# A nanobody against a gamma-glutamylcyclotransferase family protein

The binder covers a patch of strands and adjoining loops on a gamma-glutamylcyclotransferase family protein from Fangia hongkongensis. Leucine and phenylalanine side chains lie on the strands, while the loops offer charged and polar groups.

Target sequence: MGRTDLLFSYGTLQDEKVQISTYKRTLNGKKDSLSGYRLSVIKITNPEVVRLSGKKEHPALVFTGDKADLVFGMVFELDHVELLLTDKYEGHDYLREEVTLDSGKKAWIYVPKGEVDA

Starting nanobody (VHH): QVQLVESGGGLVQAGGSLRLSCAASRRTSSIDAMAWFRQAPGKEREFVAKIDWEEGYTTYGDSVKGRFTISRDKGKNTVYLQMDSLKPEDTAVYYCAAYEFDPYSTYYGQPTYWGQGTQVTVSS

Predicted complex (target, then binder):
Amino acid sequence: MGRTDLLFSYGTLQDEKVQISTYKRTLNGKKDSLSGYRLSVIKITNPEVVRLSGKKEHPALVFTGDKADLVFGMVFELDHVELLLTDKYEGHDYLREEVTLDSGKKAWIYVPKGEVDA
Amino acid sequence: QVQLVESGGGLVQAGGSLRLSCAASRRTSSIDAMAWFRQAPGKEREFVAKIDWEEGYTTYGDSVKGRFTISRDKGKNTVYLQMDSLKPEDTAVYYCAAYEFDPYSTYYGQPTYWGQGTQVTVSS
Repeated sequence: MGRTDLLFSYGTLQDEKVQISTYKRTLNGKKDSLSGYRLSVIKITNPEVVRLSGKKEHPALVFTGDKADLVFGMVFELDHVELLLTDKYEGHDYLREEVTLDSGKKAWIYVPKGEVDA
Repeated sequence: QVQLVESGGGLVQAGGSLRLSCAASRRTSSIDAMAWFRQAPGKEREFVAKIDWEEGYTTYGDSVKGRFTISRDKGKNTVYLQMDSLKPEDTAVYYCAAYEFDPYSTYYGQPTYWGQGTQVTVSS
């Protein structure tokens, strides 16, 4: 691991099967949280994504700025190649952004590219 | 199921101090964070402070930062709010809240449990 990136995951990347499929290894994570965001759902209309995920609704982070809003998840250490694999797993519907977690750690999150209805 | 019981409210003069406590009715192993909110008559409920249960990270509302301190005692399943330099504007019912993350469902970021509240009145 030459360069360490932190990924904050609130969804399917916490699943070992997804981790093995994406990174060819399981990840060790630590609990953390992200203030000022809440989770909403977005409906995935792409049939191939629905088929692969088995779900028509996927969680999405929505910035609220309300310090009372809190999303819990896991922080994983990734190398740069693994971060690029994460970009591919999240697909075209999400953008990667850097945030400061409640621990003070800087980590990557994935947010919807477009408008999200809560 | 967690029940939250606040105590320590009362009447205090401006500039004074008060300490609130909130005890959880059972083990807090499933609690991920605890918080204080407040609501003055005719106003919306306002975030005051929260604390990560395991690691102790704190977040404060802008109106109380520097004057209030949240802390917790994991052995007593209790969260505290030390309120210093109190102002008449701090008059409100103060509510304890707790967050419980369920890893098998979508969590929307709102507190899971709420106490019944304790009145704090700050006289001028």

The structures here are predicted, and every gain or loss in binding is computed from them, not measured. Numbering runs sequentially along each chain and follows no antibody scheme.

At the start, the binder's CDR3 lays Tyr99 against target Leu70 and Phe101 against target Phe72. In CDR2, Lys50 hydrogen-bonds to target Ser35, and Tyr57 rests on target Asp102 and Ser103. Framework residues gather around target Lys67 and Ala68.

## Around target Ala68 and Leu70

The first variant combines p.Tyr99Trp and p.Thr106Met in CDR3, and predicted binding worsens sharply. Binder Tyr99 hydrogen-bonds to the backbone of target Ala68 while covering Leu70, whereas binder Thr106 only grazes target Leu39. The variant has no reliable pose. Tryptophan is bulkier and lacks the hydroxyl, which may be the trouble, and the starting sequence remains the working design.

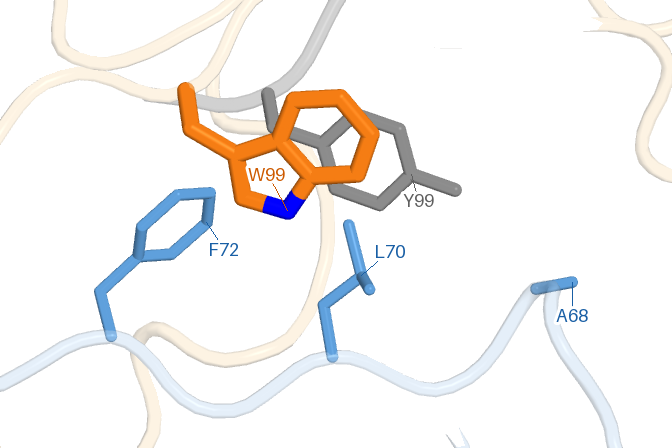
The p.Tyr99Trp change, old side chain gray and new one orange, with target Ala68, Leu70 and Phe72 in blue. These views use one predicted model apiece and draw its polar contacts as dashes; a bond that most other predictions lack is treated as absent in the text.

When you put p.Tyr99Leu and p.Gly109Arg into the binder, modelled affinity falls steeply. Gly109, also in CDR3, makes a backbone-to-backbone hydrogen bond with target Leu70, an approach that may leave little room for a side chain. Leucine cannot supply the tyrosine's hydrogen bond. Without a dependable pose, both explanations remain inferences.

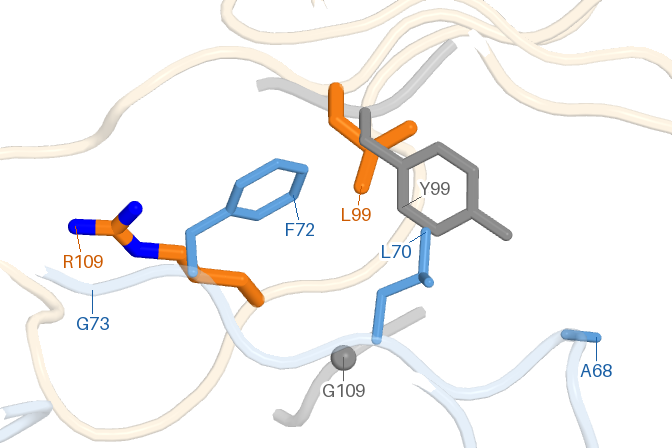
The p.Gly109Arg and p.Tyr99Leu changes beside target Ala68, Leu70, Phe72 and Gly73.

Following p.Tyr99Val and p.Gly109Met, the binder is predicted to hold the target far less tightly, and its placement is uncertain. Both new side chains are hydrophobic, so greasiness alone seems no substitute for the original pair's hydrogen bonds to target Ala68 and Leu70.

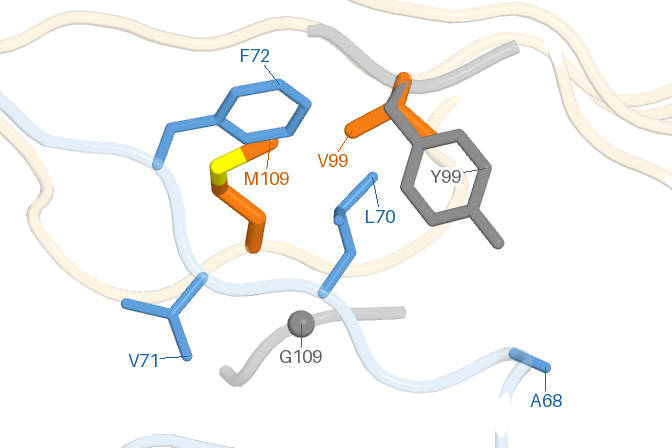
The p.Gly109Met and p.Tyr99Val changes, laid onto the earlier pose near target Ala68, Leu70, Val71 and Phe72.

Under p.Lys50Arg, p.Tyr57Lys and p.Gly109Arg, computed binding is severely impaired. Binder Lys50 hydrogen-bonds to target Ser35 and the Lys67 backbone and lies along Leu70, a fit that arginine's broader head may not match. The variant also gives up the binder's Tyr57 ring and Gly109, and no trustworthy pose emerges to separate the effects.

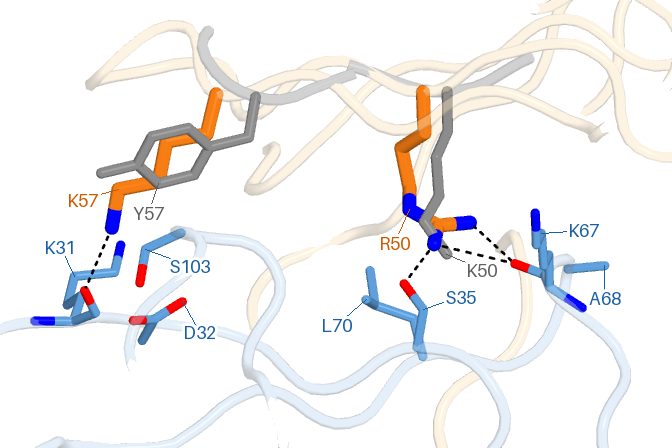
The p.Lys50Arg and p.Tyr57Lys changes with target Ser35, Lys67, Leu70 and Ser103.

## Along the strand carrying target Phe72

The variant with p.Ala33Thr, p.Ser105Asn and p.Gln110Arg is predicted to bind more avidly than the working design, and replaces it. In CDR1, Thr33 settles against target Leu70, which alanine only brushed. In CDR3, Asn105 meets target Leu39 and hydrogen-bonds to the Phe72 backbone, where serine had no steady contact. Binder Arg110 turns a faint touch on target Asp69 into salt bridges with Asp66 and Asp69. The pose shifts, bringing binder Phe101 to target Lys31 and taking binder Tyr108 off target Leu39. Any of the three changes could contribute.

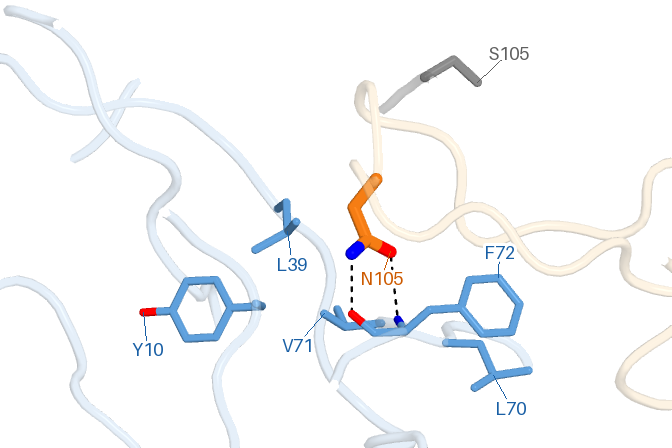
The p.Ser105Asn change near target Leu39 and Phe72, with the old binder laid onto the new pose.

Given p.Tyr99Asn, p.Pro103Tyr and p.Tyr107Val, all in CDR3, the variant is expected to fall short of the working design. Binder Asn99 keeps contact with target Phe72 but loses Ala68 and Leu70, and in the shifted pose binder Thr33 and Lys50 also leave that leucine. Binder Tyr103 gains a backbone hydrogen bond to target Gln14 and contact with Met74, apparently too little to compensate. Binder position 107 stays clear of the target.

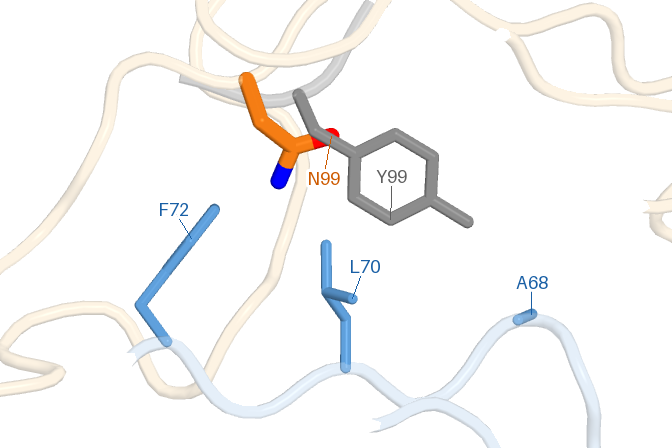
The p.Tyr99Asn change facing target Ala68, Leu70 and Phe72.

The next changes are p.Asp32Leu in CDR1 and p.Tyr57Ile in CDR2, and predicted binding improves. Where aspartate touched only target Phe72, leucine also reaches target Lys31 and Asp32. A nonpolar side chain plausibly suits a site between an aromatic ring and an acid better than another acid does. Binder Ile57 keeps target Ser103 but loses Asp102. Elsewhere, binder Phe101 spreads onto target Gly73 and Met74, and binder Glu55 meets target Ser103. Both changes are carried forward.

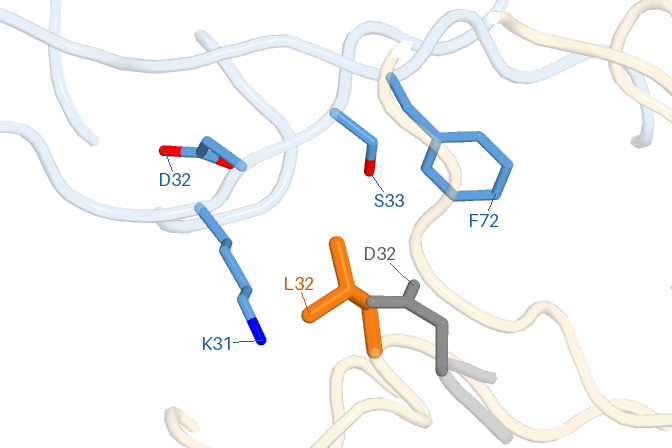
The p.Asp32Leu change beside target Lys31, Asp32, Ser33 and Phe72.

Put p.Tyr99Leu, p.Asp102Met and p.Arg110Leu into CDR3, and computed affinity drops a long way, with no credible pose. The leucines can make neither the hydrogen bond to target Ala68 nor the salt bridges to Asp66 and Asp69, which are likely costs. Binder Asp102 only skims target Phe72, so contacts say little about its replacement.

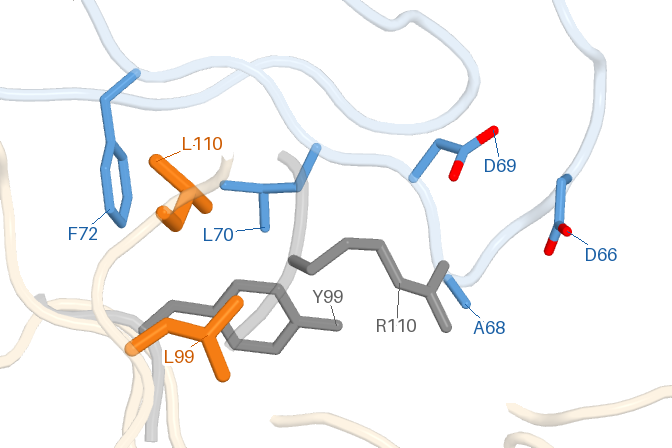
The p.Tyr99Leu and p.Arg110Leu changes with target Asp66, Ala68, Asp69, Leu70 and Phe72.

After p.Leu32Ile, p.Glu55Leu and p.Phe101Asp, the binder is predicted to bind much less tightly. Binder Phe101 spans target Lys31, Phe72, Gly73 and Met74, and aspartate trades that coverage for a salt bridge to the lysine. Binder Ile32 retains only target Phe72, and binder Leu55 hardly reaches target Ser103. A surface charge pair seems poor compensation for so much lost packing.

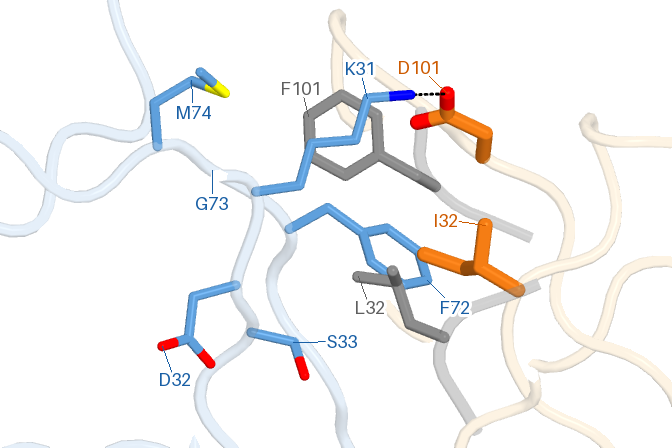
The p.Phe101Asp and p.Leu32Ile changes against target Lys31, Asp32, Phe72, Gly73 and Met74.

## The CDR2 and CDR3 footprints

With p.Ile57Tyr and p.Asn105Thr, modelled binding is impaired. The tyrosine regains target Asp102, but threonine loses the asparagine's hold on target Leu39 and Phe72. The pose shifts: binder Tyr107 now bonds to the target Phe72 backbone and binder Tyr108 meets target Arg38 and Leu39, while binder Leu32 and Glu55 lose contacts. Losing the asparagine is a plausible cause, though it is not isolated.

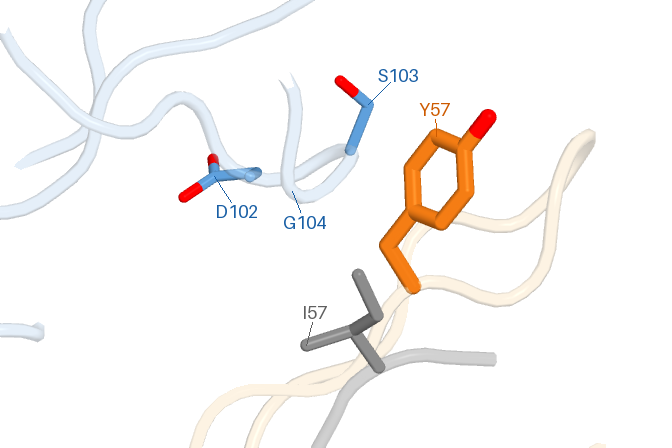
The p.Ile57Tyr change next to target Asp102, Ser103 and Gly104.

The p.Lys50Thr and p.Glu100Asp variant is expected to bind far less avidly than the working design. It cannot be placed with confidence, but threonine is probably too short to bridge target Ser35 and the Lys67 backbone as lysine does. Binder Glu100 has only a marginal contact with target Phe72, although shortening it could reshape CDR3.

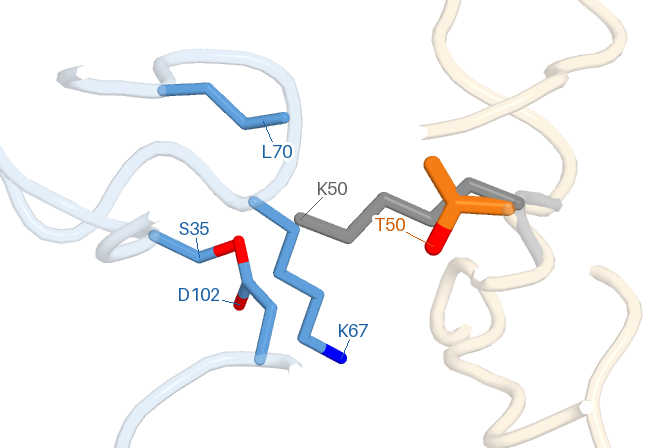
The p.Lys50Thr change, laid onto the earlier pose among target Ser35, Lys67, Leu70 and Asp102.

Given p.Tyr99Asn, p.Asn105Gly and p.Tyr108Gln, predicted binding falls far short of the working design's. Binder Asn99 still touches target Leu70 and Phe72, but the hydrogen bond to Ala68 is gone, and binder Gly105 loses the one to target Phe72. Binder position 108 remains peripheral. The bond from binder Gly109 to target Leu70 and the bridge from binder Arg110 to target Asp66 also disappear, suggesting that CDR3 loosens along the strand.

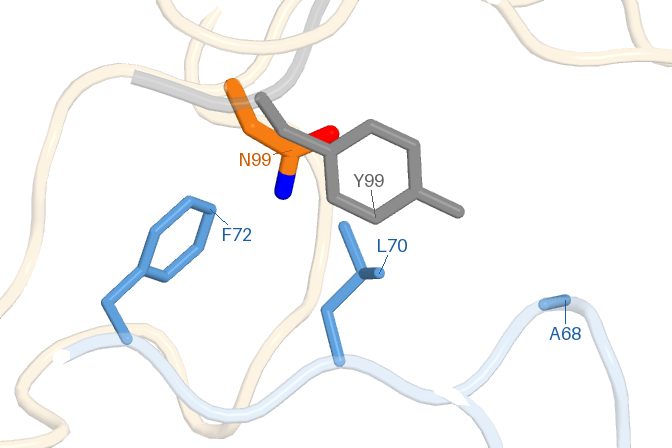
The p.Tyr99Asn change alongside target Ala68, Leu70 and Phe72.

Here p.Thr33Ala, p.Asn105Ser and p.Arg110Gln restore three starting residues, and computed binding worsens greatly. They remove the side chains that contact target Leu70, bond to the Phe72 backbone and pair with Asp66 and Asp69, and no convincing pose remains. The trio appears to matter even with binder Leu32 and Ile57 present, though the individual shares are unknown.

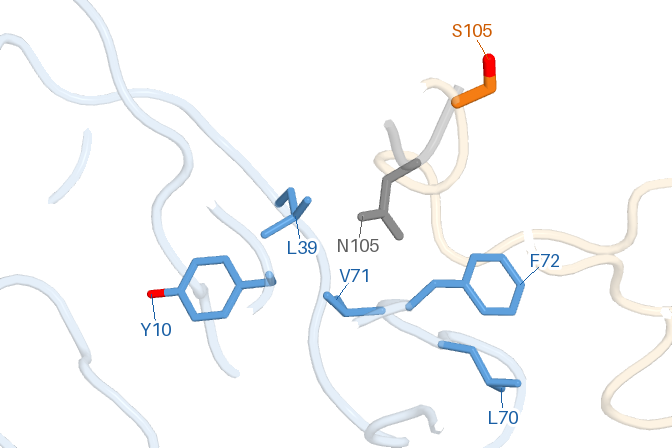
The p.Asn105Ser change, laid onto the earlier pose by target Leu39, Val71 and Phe72.

When you put p.Asp52Asn, p.Ile57Tyr and p.Tyr108Pro into the binder, predicted affinity rises, and all three join the working design. In CDR2, Asn52 rests on target Asp102 and Ser103, which aspartate scarcely reached, perhaps because like charges repel. Binder Tyr57 extends beyond target Ser103 to Thr100, Asp102 and Gly104, and binder Glu55 gains a salt bridge to target Lys105. Binder Pro108, like the tyrosine before it, only brushes target Leu70, so contacts do not explain its part. Since p.Ile57Tyr also appears in a poorer variant, its value may depend on its companions.

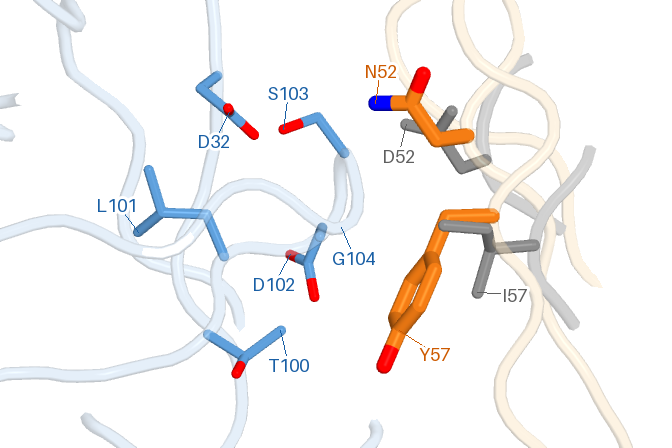
The p.Ile57Tyr and p.Asp52Asn changes at target Thr100, Asp102, Ser103 and Gly104.

Following p.Tyr99Arg and p.Asp102Glu, the binder is modelled as binding much less tightly. Arginine keeps target Phe72 but gives up Ala68 and Leu70, and binder Phe47, Lys50 and Gly109 lose contacts with that same pair. Either acid at binder position 102 touches target Phe72, which makes the arginine the likelier cause.

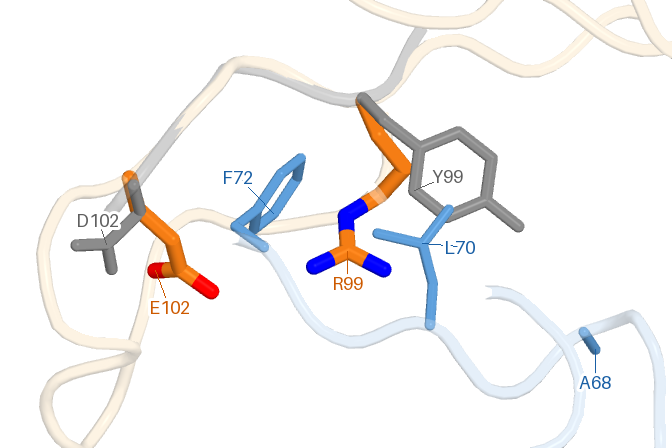
The p.Tyr99Arg and p.Asp102Glu changes near target Ala68, Leu70 and Phe72.

Under p.Lys50Asp and p.Asn52Leu, predicted binding is badly impaired, and the pose is unresolved. Aspartate cannot donate the lysine's hydrogen bonds to target Ser35 and Lys67, and may repel target Asp102. Leucine may also suit the polar target Asp102 and Ser103 less well than asparagine. Neither change is kept.

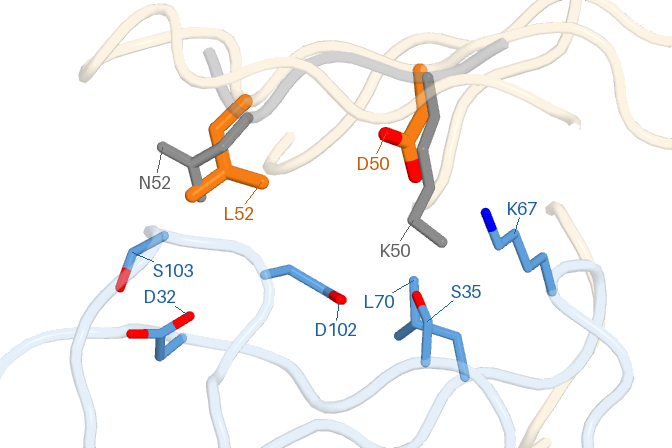
The p.Asn52Leu and p.Lys50Asp changes with target Ser35, Lys67, Leu70, Asp102 and Ser103.

## The whole interface

The best design carries p.Asp32Leu, p.Ala33Thr, p.Asp52Asn, p.Ser105Asn, p.Tyr108Pro and p.Gln110Arg, with position 57 back at tyrosine. Its interface is modelled with confidence, and its predicted binding is far better than the starting design's.

Final sequence: QVQLVESGGGLVQAGGSLRLSCAASRRTSSILTMAWFRQAPGKEREFVAKINWEEGYTTYGDSVKGRFTISRDKGKNTVYLQMDSLKPEDTAVYYCAAYEFDPYNTYPGRPTYWGQGTQVTVSS

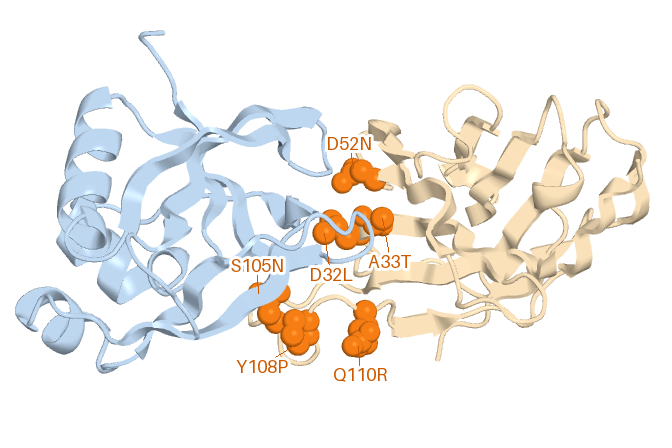
The final complex, target pale blue and binder pale orange, with side chains that differ from the start as orange spheres.

The predictions favor a binder that covers target Leu70 and Phe72 while hydrogen-bonding to the backbone around them. That means binder Tyr99 for target Ala68, binder Gly109 for target Leu70 and binder Asn105 for target Phe72. Beside these, an aromatic ring at binder position 101 and leucine at 32 extend the packing toward target Lys31.

In CDR2, they favor a long hydrogen-bond donor, Lys50, and a neutral Asn52 paired with Tyr57 against the target's Asp102 loop, with binder Glu55 facing target Lys105. Framework Phe37, Phe47, Thr59, Tyr60 and Asp62 hold the target's Lys67 and Ala68 loop and are never varied. Binder Thr33 and Arg110 belong to a favorable trio, but neither is among the final design's steady contacts.

The changes to avoid, by these predictions, are replacing binder Tyr99, Lys50 or Asn105, adding a large side chain at Gly109, and trading the Phe101 ring for a charge. Every variant combines changes, so each single-position preference is an inference, best supported at binder Tyr99, where aromatic, aliphatic, polar and charged replacements all accompany weaker predicted binding.